# Mutational analysis of a nanobody designed against UmuD

The target was the SOS response protein UmuD from Acetobacteraceae.

Target sequence: MGSYTGGNTTGFVSPAGDSLEGPIDLSEILDLRRPSRYPVRVAGDALASRGILSGDILIADAATPPAPGKVAVVMLAGDVLVAQLAWRNGQWQLLSGRAGTEPLPVEGDDAEIWAVITGLVRTQV

Starting nanobody, numbered sequentially rather than by an antibody scheme: QLQLVESGGGLVQAGGSMRLSCAASRNIDFDVVGWHRQAPGKQRELVAKIYIPYTSYADSVKGRFTISRDNTKNTVYLQMNSLKVEDTAVYYCAAEPGIGGPAYWGQGTQVTVSS

Structure prediction before any mutation:
């Protein structure tokens, strides 16, 4: 209606400029600007059954509460570990992703859950 | 591979101070880095560990030792104050590039505290 003129019709789509939605910003998607979040590099294949492979970069968040089934960064007796959390018999246990490996109980005051894993980046596929 | 070189050790009198340095051949900002020590006749023990925002200390050094890093120099430090004869040991730097993987060790630096 009302397009009755001798004027030109404006084009709507440019193949290059107008279809560009902007770059994907991984720092925004992974919410990395939070001061509680930081990268954790993984070595070995202990968590391979969880889909976490050697060389993966995990996003840890110190403000996320621990819960059963989450993967966490844990200090245990001077060692820094990445393990899946389980709650059994009123205490935390650390689960390895390797078949046949026994859970590692978190006993006493020598253990501390530092952060929960909220994301994963794999740079080599 | 990662190479670590400790420096700053030597002889110091009890009550004195000393600063150890651990220089890395690459950026270690996201490595788990620690200082360990081994006194004669004893097993190697953790002294302090630093990982991003976290530090941890052995009870025997809390309040006297401080671990820190200078990200621009790929260097981790151990500031040792109020030194005691029992702090005499070879001090080793260790870095763990990926959690769950092997640690890389320096050659060590001797610290001797005389009474």
């Amino acid at each position: 209606m009302g397009s009755y003129t001798g004027g030109n019709t404006t084009g709507f789509v440019s193949p290059a400029g107008d279809s560009l939605e902007g770059p994907i910003d991984l720092s925004e998607i992974l919410d990395l600007r939070r001061p509680s979040r930081y990268p954790v590099r993984v070595a070995g294949d202990a968590l391979a059954s969880r889909g976490i492979l050697s060389g993966d970069i995990l996003i840890a968040d110190a403000a996320t509460p621990p819960a059963p089934g989450k993967v966490a960064v844990v200090m245990l007796a001077g060692d820094v570990l990445v393990a899946q959390l389980a709650w059994r018999n009123g205490q935390w246990q650390l689960l390895s992703g390797r078949a046949g490996t026994e859970p590692l109980p978190v006993e006493g005051d020598d253990a501390e859950i530092w952060a929960v894993i909220t994301g994963l980046v794999r740079t080599q596929v | 591979q990662l190479q670590l070189v400790e420096s700053g050790g030597g002889l110091v009198q009890a009550g004195g101070s000393m600063r150890l340095s651990c220089a890395a051949s690459r950026n270690i900002d996201f490595d788990v880095v620690g200082w360990h020590r081994q006194a004669p006749g004893k097993q190697r023990e953790l002294v302090a560990k630093i990982y991003i925002p976290y530090t941890s200390y052995a009870d025997s050094v809390k309040g006297r030792f401080t671990i820190s890093r200078d990200n621009t120099k790929n260097t981790v430090y151990l500031q040792m104050n109020s030194l005691k004869v029992e702090d005499t040991a070879v001090y080793y730097c260790a870095a763990e590039p990926g959690i769950g993987g092997p640690a890389y060790w320096g050659q060590g630096t001797q610290v001797t505290v005389s009474s």

All structures and changes in binding were predicted by computer, and none was measured experimentally.

## Mutant 1

The starting nanobody, as the current lead, received p.Tyr54Leu in CDR2 and p.Gly98Tyr in CDR3. Its Tyr54 lay against target Trp114 and hydrogen-bonded to that residue's backbone, while Gly98 grazed target Arg41, Val42 and Ala43.

The pair was predicted to be severely damaging. No reliable complex emerged, and either mutation could have been responsible.

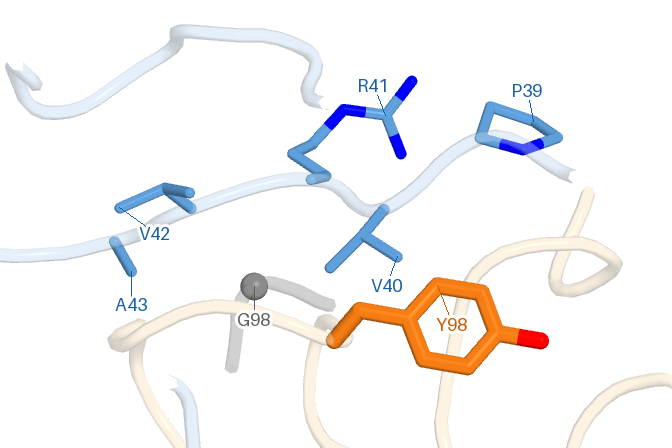
The p.Gly98Tyr site near target Pro39 to Ala43, with the old residue in gray, the new one in orange and the target's residues in blue. These views use one predicted model apiece and draw its polar contacts as dashes; the description keeps to bonds found in a majority of the models.

## Mutant 2

Here p.Tyr54Leu was combined with p.Lys49Ala. Binder Lys49 had hydrogen-bonded to the backbone of target Gly78, and Tyr54 to that of target Trp114.

These mutations were predicted to be tolerated, with little net change, and the current lead stayed. Both new side chains touched target Trp114, and Leu54 also met target Tyr38. Binder Leu46 reached target Met75, and binder Ser56 engaged target Glu112 and Trp114. The added contacts may have offset the lost hydrogen bonds.

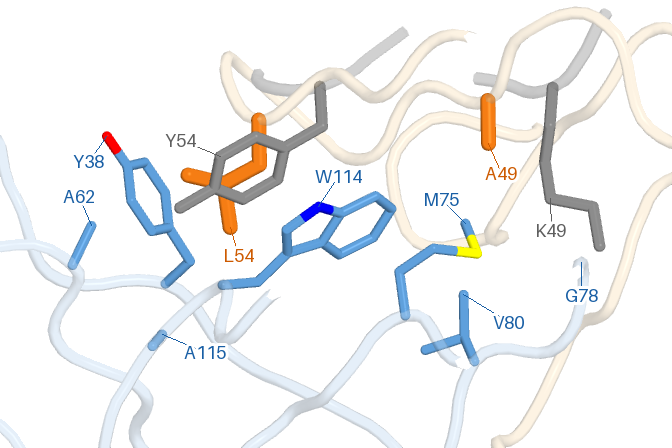
Mutations p.Tyr54Leu and p.Lys49Ala with target Tyr38, Gly78 and Trp114.

## Mutant 3

This mutant carried p.Ser56Val and p.Gly98Tyr. Binder Ser56 had only brushed target Met75, as Gly98 had the target strand from Arg41 to Ala43.

The prediction was of severe damage, with no dependable binding mode. Since mutant 1 shared p.Gly98Tyr, suspicion fell on that tyrosine, whose rigid ring may not have fitted beside the strand.

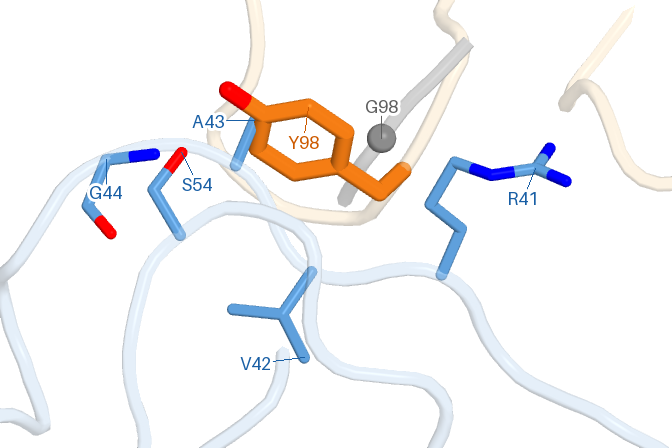
The p.Gly98Tyr mutation beside target Arg41, Val42 and Ala43.

## Mutant 4

A single mutation, p.Lys49Trp, replaced the lysine that bonded to the backbone of target Gly78.

It was predicted to be highly damaging, and the nanobody could not be placed with confidence. Alanine had been tolerated here in mutant 2, albeit with a second mutation, so tryptophan's bulk was a likelier cause than the lost bond alone.

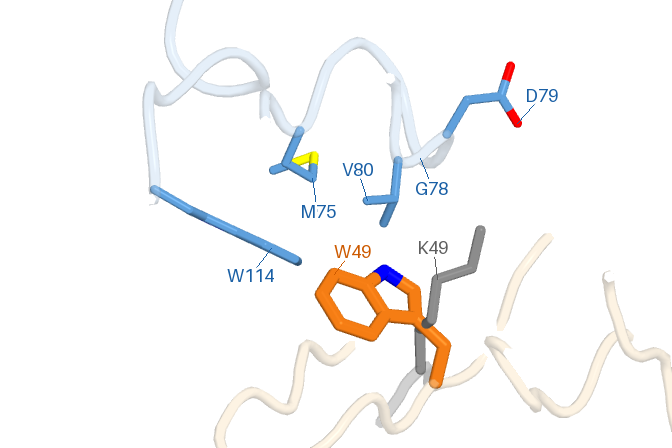
The p.Lys49Trp mutation near target Met75, Gly78 and Val80.

## Mutant 5

The mutation p.Tyr54Phe removed the hydroxyl from binder Tyr54, which rested on target Trp114 and hydrogen-bonded to its backbone.

This change was predicted to be strongly advantageous, and the mutant became the current lead. Phe54 lay against target Ala62 and Trp114, and binder Asp31 gained a salt bridge to target Arg41. The nonpolar patch probably suited a plain aromatic ring, since taking a hydroxyl out of water can cost more than its hydrogen bond repays.

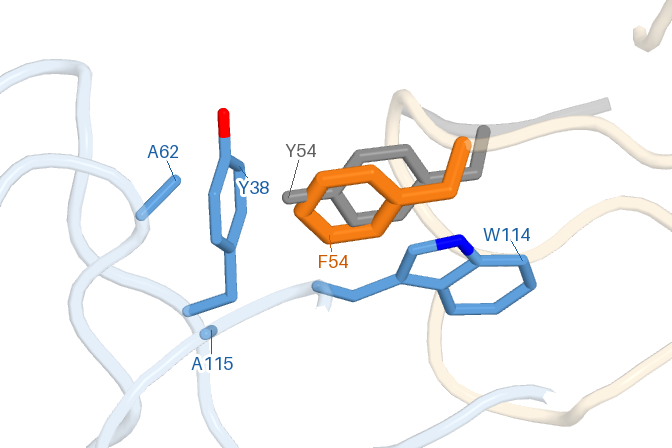
The p.Tyr54Phe mutation among target Tyr38, Ala62, Trp114 and Ala115.

## Mutant 6

Two aromatic residues were introduced by p.Thr55Phe and p.Pro97Tyr. Binder Thr55 had made marginal contact with target Trp114, and Pro97 with target Arg41.

Together they were predicted to be very damaging. Phe55 remained peripheral, although Tyr97 leaned on target Arg41 and hydrogen-bonded to it. Binder Tyr51 switched its backbone partner from target Pro39 to Arg41 and left Trp114, while binder Ile52 lost target Tyr38. This disturbance of CDR2 may have outweighed the gains.

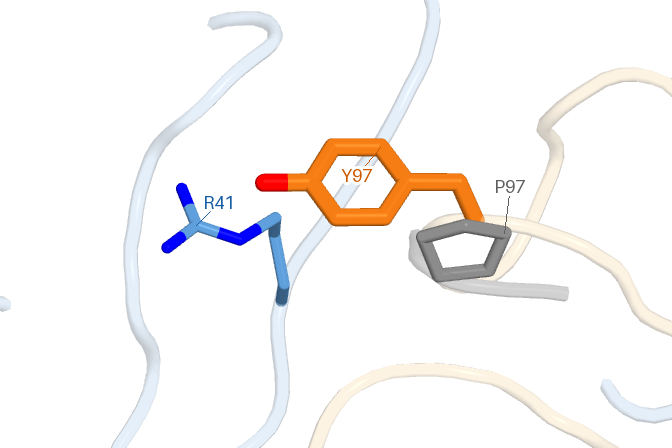
The p.Pro97Tyr mutation next to target Arg41.

## Mutant 7

Next came p.Phe54Ile and p.Gly101Ile. Binder Phe54 had contacted target Ala62 and Trp114, whereas Gly101 scarcely reached target Ala43.

The combination was predicted to be severely damaging. Ile54 kept the same partners, Ile101 met target Ala43, and binder Ile99 added target Val73. However, the salt bridge from binder Asp31 disappeared, and binder Val32 and Ser56 lost target Val80 and Met75, respectively. The interface may have shifted unfavorably, though neither mutation could be singled out.

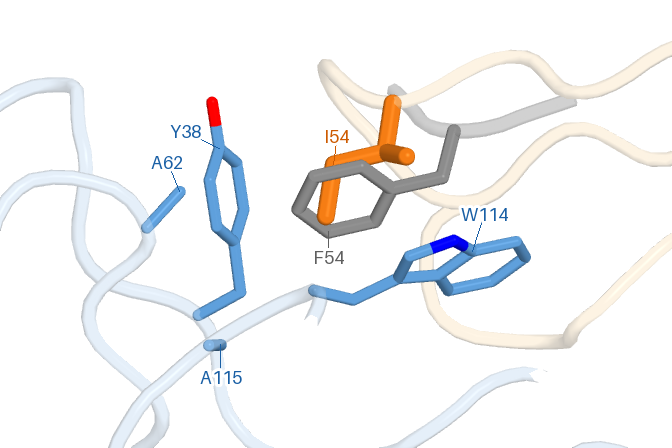
The p.Phe54Ile mutation with target Ala62 and Trp114.

## Mutant 8

This mutant combined p.Tyr51Pro with p.Ile99Tyr. Binder Tyr51 had touched target Val40 and Trp114 and bonded to the Pro39 backbone. Binder Ile99 had nestled among target Val40, Val80, Leu81 and Val82, its main chain hydrogen-bonding to those of Arg41 and Ala43.

A highly damaging effect was predicted, with no credible complex. Proline may have distorted CDR2, or tyrosine may have overfilled the isoleucine's hydrophobic site.

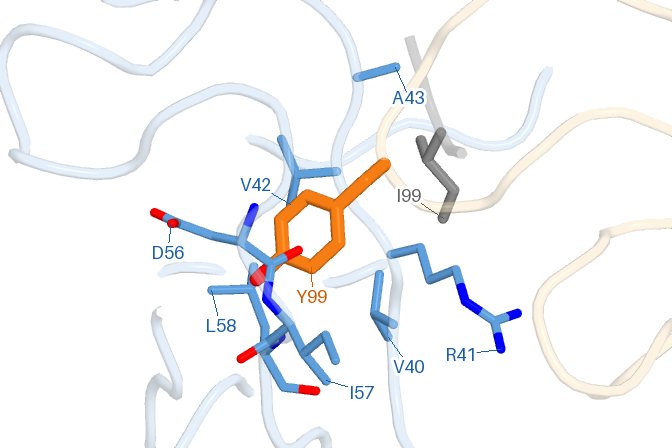
The p.Ile99Tyr mutation alongside target Val40 to Ala43.

## Mutant 9

The mutations p.Phe30Asn and p.Gly98Glu altered CDR1 and CDR3. Binder Phe30 had rested on target Pro39, and Gly98 had skimmed target Arg41 to Ala43.

The pair was predicted to be damaging. Glu98 settled against those three residues, but Asn30 hardly reached target Pro39, and binder Asp31 lost its salt bridge. Giving up a ring stacked on proline was a plausible cost, though it was not tested separately.

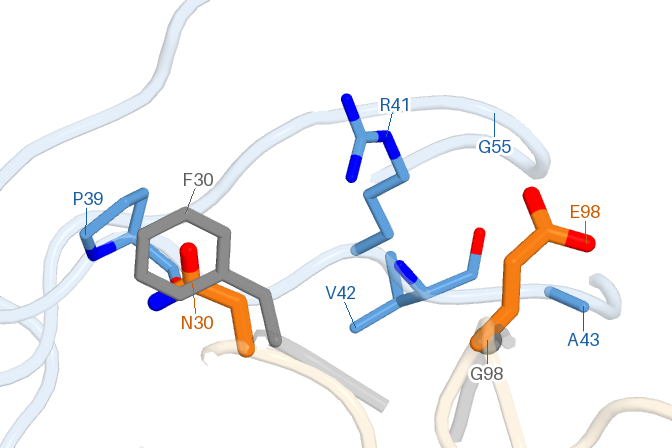
Mutations p.Gly98Glu and p.Phe30Asn with target Pro39, Arg41, Val42 and Ala43.

## Mutant 10

Here p.Tyr51Asn accompanied p.Phe54Tyr. Binder Tyr51 had engaged target Pro39, Val40 and Trp114, and Phe54 had covered target Ala62 and Trp114.

The result was predicted to be very damaging, and the binding mode became uncertain. Restoring the hydroxyl reversed the favorable change of mutant 5, and the small, polar asparagine probably replaced the ring at position 51 poorly.

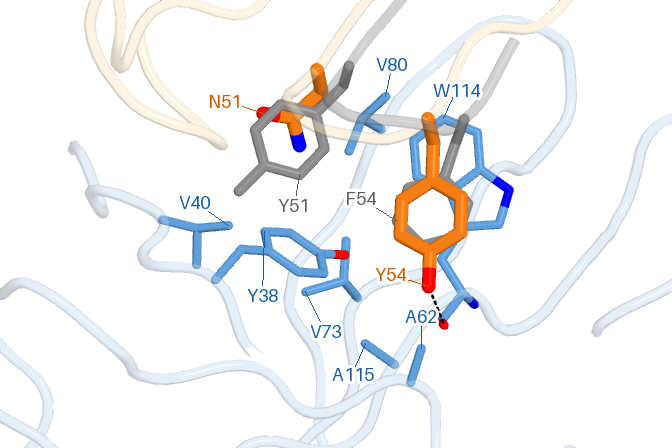
Mutations p.Phe54Tyr and p.Tyr51Asn near target Val40, Ala62 and Trp114.

## Mutant 11

The mutation p.Gly98Glu returned, now with p.Ile52Ala. Binder Ile52 had lain against target Tyr38, while Gly98 offered little to target Arg41, Val42 and Ala43.

Predicted to be advantageous, both mutations entered the current lead. Ala52 retained target Tyr38, Glu98 lay along target Arg41 to Ala43, and binder Phe54 gained target Ala115, although binder Asp31 again lost its salt bridge. A flexible glutamate may have followed the strand better than tyrosine, but comparison with mutant 9 showed that the outcome depended on the accompanying mutation.

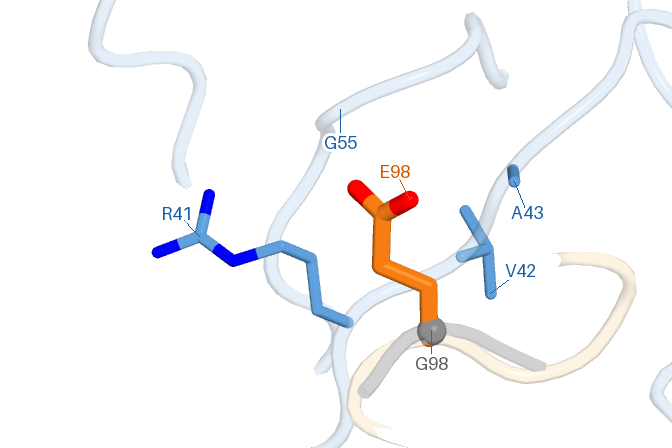
The p.Gly98Glu mutation beside target Arg41, Val42, Ala43 and Gly55.

## Mutant 12

Two CDR2 residues were enlarged by p.Tyr51Trp and p.Ser56Arg. Binder Tyr51 had contacted target Val40, Val73 and Trp114 and bonded to the Pro39 backbone. Binder Ser56 had touched target Met75.

The pair was predicted to be advantageous and was carried forward. Trp51 gave up the hydrogen bond but added target Tyr38, Ala60 and Ala115. Arg56 kept target Met75 and formed a salt bridge with Asp110. Broader hydrophobic burial, the new charge pair or both could have explained the gain, despite binder Phe54 losing target Ala115.

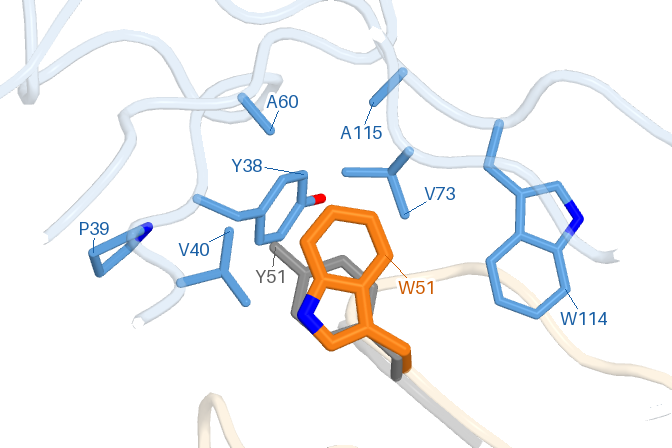
The p.Tyr51Trp mutation among target Tyr38, Val40, Ala60, Val73, Trp114 and Ala115.

## Mutant 13

The charge reversal p.Lys49Glu changed a binder residue that lay against target Met75 and bonded to the Gly78 backbone.

It was predicted to be severely damaging, leaving no trustworthy complex. Glutamate cannot donate a hydrogen bond to a backbone carbonyl, and nearby target Asp79 may have repelled it.

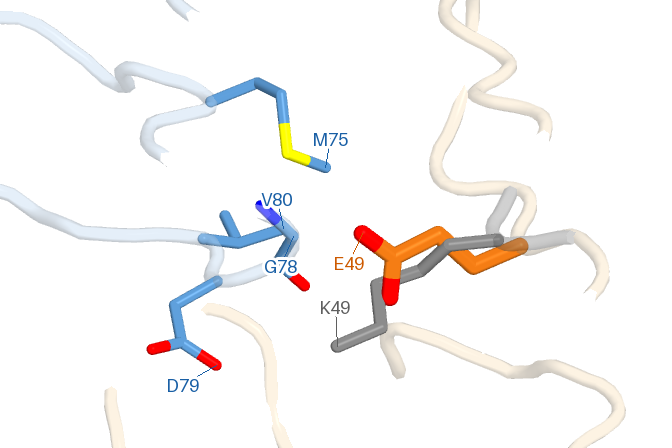
The p.Lys49Glu mutation with target Met75, Gly78, Asp79 and Val80.

## Mutant 14

This mutant carried p.Trp51Glu and p.Pro97Trp. Binder Trp51 had covered the patch around target Val40, Val73 and Trp114, while Pro97 only grazed target Arg41.

The predicted effect was highly damaging, with no convincing placement of the nanobody. Burying a charge in that hydrophobic patch was probably costly, although replacing the loop's proline may also have contributed.

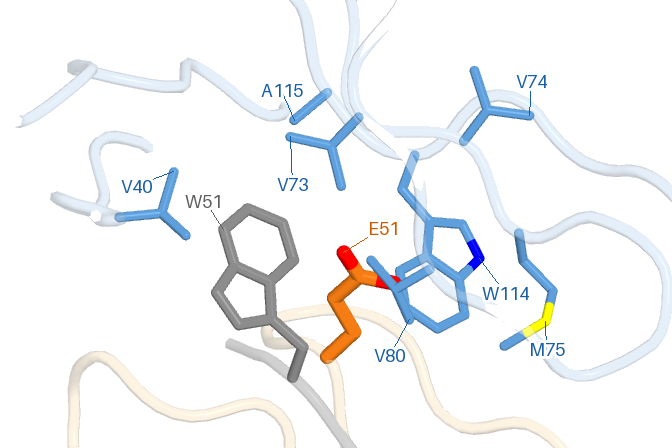
The p.Trp51Glu mutation near target Val40, Val73 and Trp114.

## Mutant 15

The mutations p.Val32Met and p.Trp51Val kept both sites nonpolar. Binder Val32 had touched target Val80, and Trp51 had spanned target Tyr38, Val40, Ala60, Val73, Trp114 and Ala115.

They were predicted to be very damaging. Met32 still met target Val80, but Val51 reached only target Trp114. Binder Leu46 lost target Gly78, while binder Phe54 regained target Ala115. Valine was probably too small for the patch, though methionine could have shared the blame.

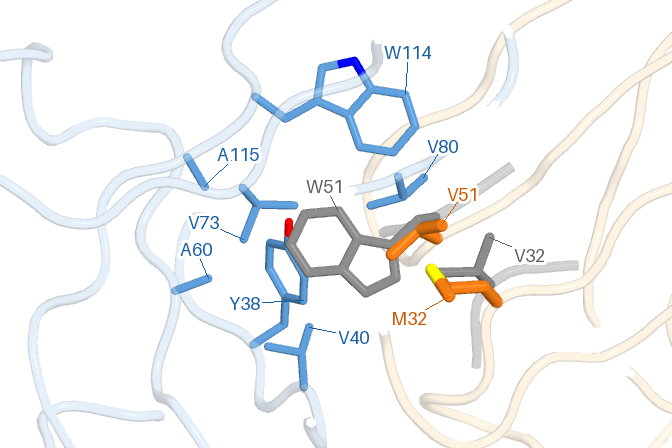
Mutations p.Trp51Val and p.Val32Met with target Val40, Val73, Val80 and Trp114.

## Mutant 16

With p.Lys49Ser, a short polar side chain replaced the lysine that contacted target Met75 and the Gly78 backbone.

This was predicted to be damaging, though less so than glutamate. Ser49 made no stable contact with the target, suggesting that lysine's reach mattered. The tolerance of alanine in mutant 2 may have relied on compensating contacts in that different background.

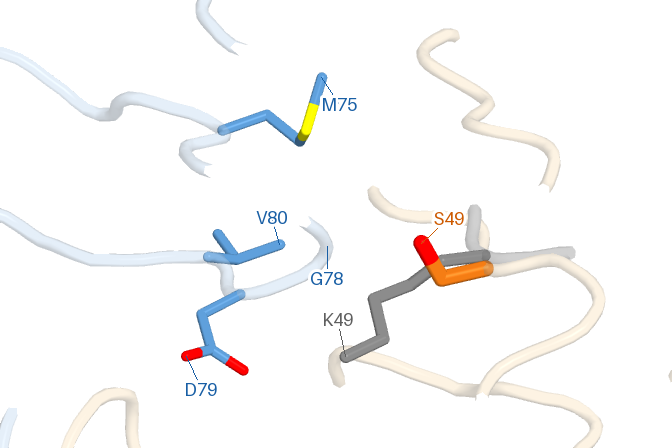
The p.Lys49Ser mutation near target Met75 and Gly78.

## Mutant 17

Here p.Phe54Leu was paired with p.Ile99Lys. Binder Phe54 had rested on target Ala62 and Trp114, and Ile99 on target Val40, Val80, Leu81 and Val82.

The mutations were predicted to be severely damaging, and no reliable arrangement was found. Leucine had been tolerated in mutant 2, though in place of the less favorable tyrosine. A charged lysine among hydrophobic residues therefore seemed the greater problem, without clearing leucine.

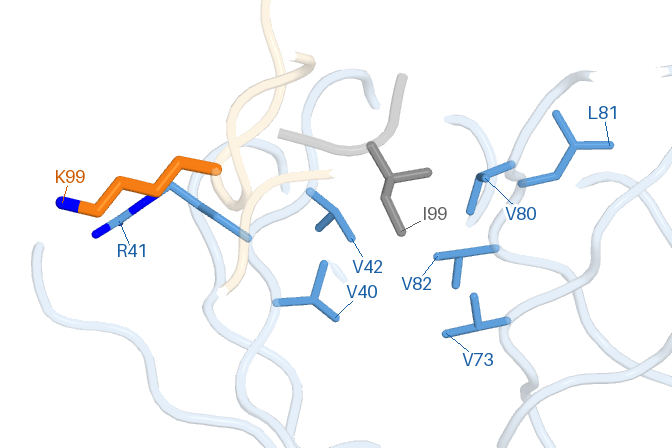
The p.Ile99Lys mutation among target Val40, Val80, Leu81 and Val82.

## Mutant 18

The mutation p.Val32Tyr enlarged the CDR1 residue that touched target Val80.

It was predicted to be highly damaging. Tyr32 kept that contact and binder Phe30 gained target Tyr38, but binder Glu98 lost target Val42. Crowding was possible, yet these modest changes did not explain so large an effect.

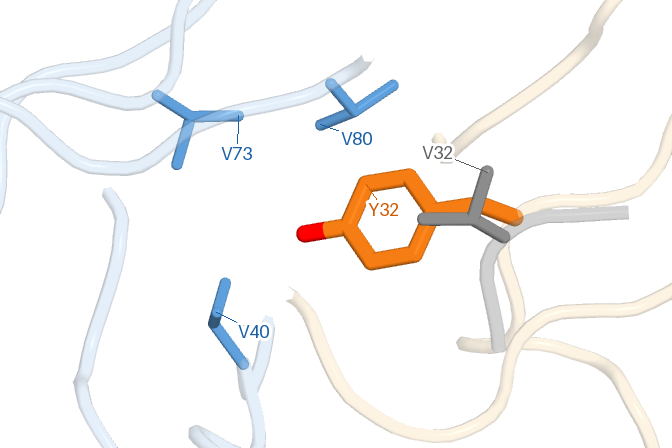
The p.Val32Tyr mutation with target Val40, Val73 and Val80.

## The final design and the target's preferences

Mutant 12 was the best design overall. It carried p.Tyr51Trp, p.Ile52Ala, p.Tyr54Phe, p.Ser56Arg and p.Gly98Glu, a set predicted to be strongly advantageous relative to the start.

Final sequence: QLQLVESGGGLVQAGGSMRLSCAASRNIDFDVVGWHRQAPGKQRELVAKIWAPFTRYADSVKGRFTISRDNTKNTVYLQMNSLKVEDTAVYYCAAEPEIGGPAYWGQGTQVTVSS

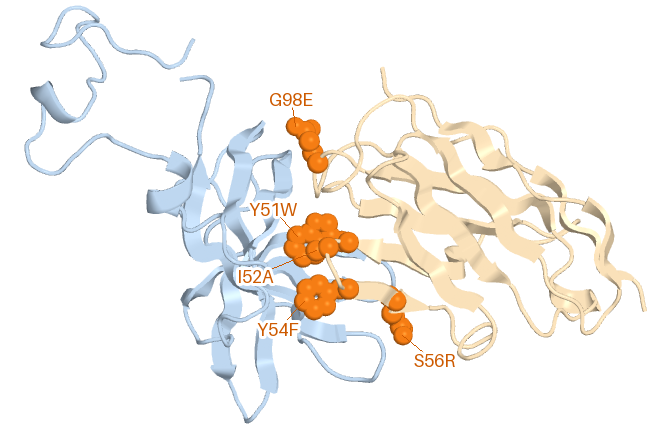
The final complex, with the target in pale blue, the binder in pale orange and side chains that differ from the start as orange spheres.

The predictions favored a hydrophobic core built from three binder positions: a large aromatic at 51 over target Val40, Val73 and Trp114, phenylalanine at 54 against target Ala62 and Trp114, and isoleucine at 99 against target Val40 and Val80 to Val82, with its backbone paired to Arg41 and Ala43. Of the retained mutations, only p.Tyr54Phe was tested alone.

Around this core, the favored binder placed Phe30 on target Pro39, a compact Val32 on target Val80 and Ala52 on target Tyr38. Long, flexible side chains completed the interface, with Lys49 reaching the target's Gly78 backbone, Arg56 pairing with target Asp110, and Glu98 lying along target Arg41 to Ala43.

The predictions disfavored tryptophan, glutamate and, less sharply, serine at binder position 49, as well as tyrosine at 32. On the weaker evidence of paired mutations, they also argued against small or charged residues at 51, lysine or tyrosine at 99, and aromatic rings at 97 or 98.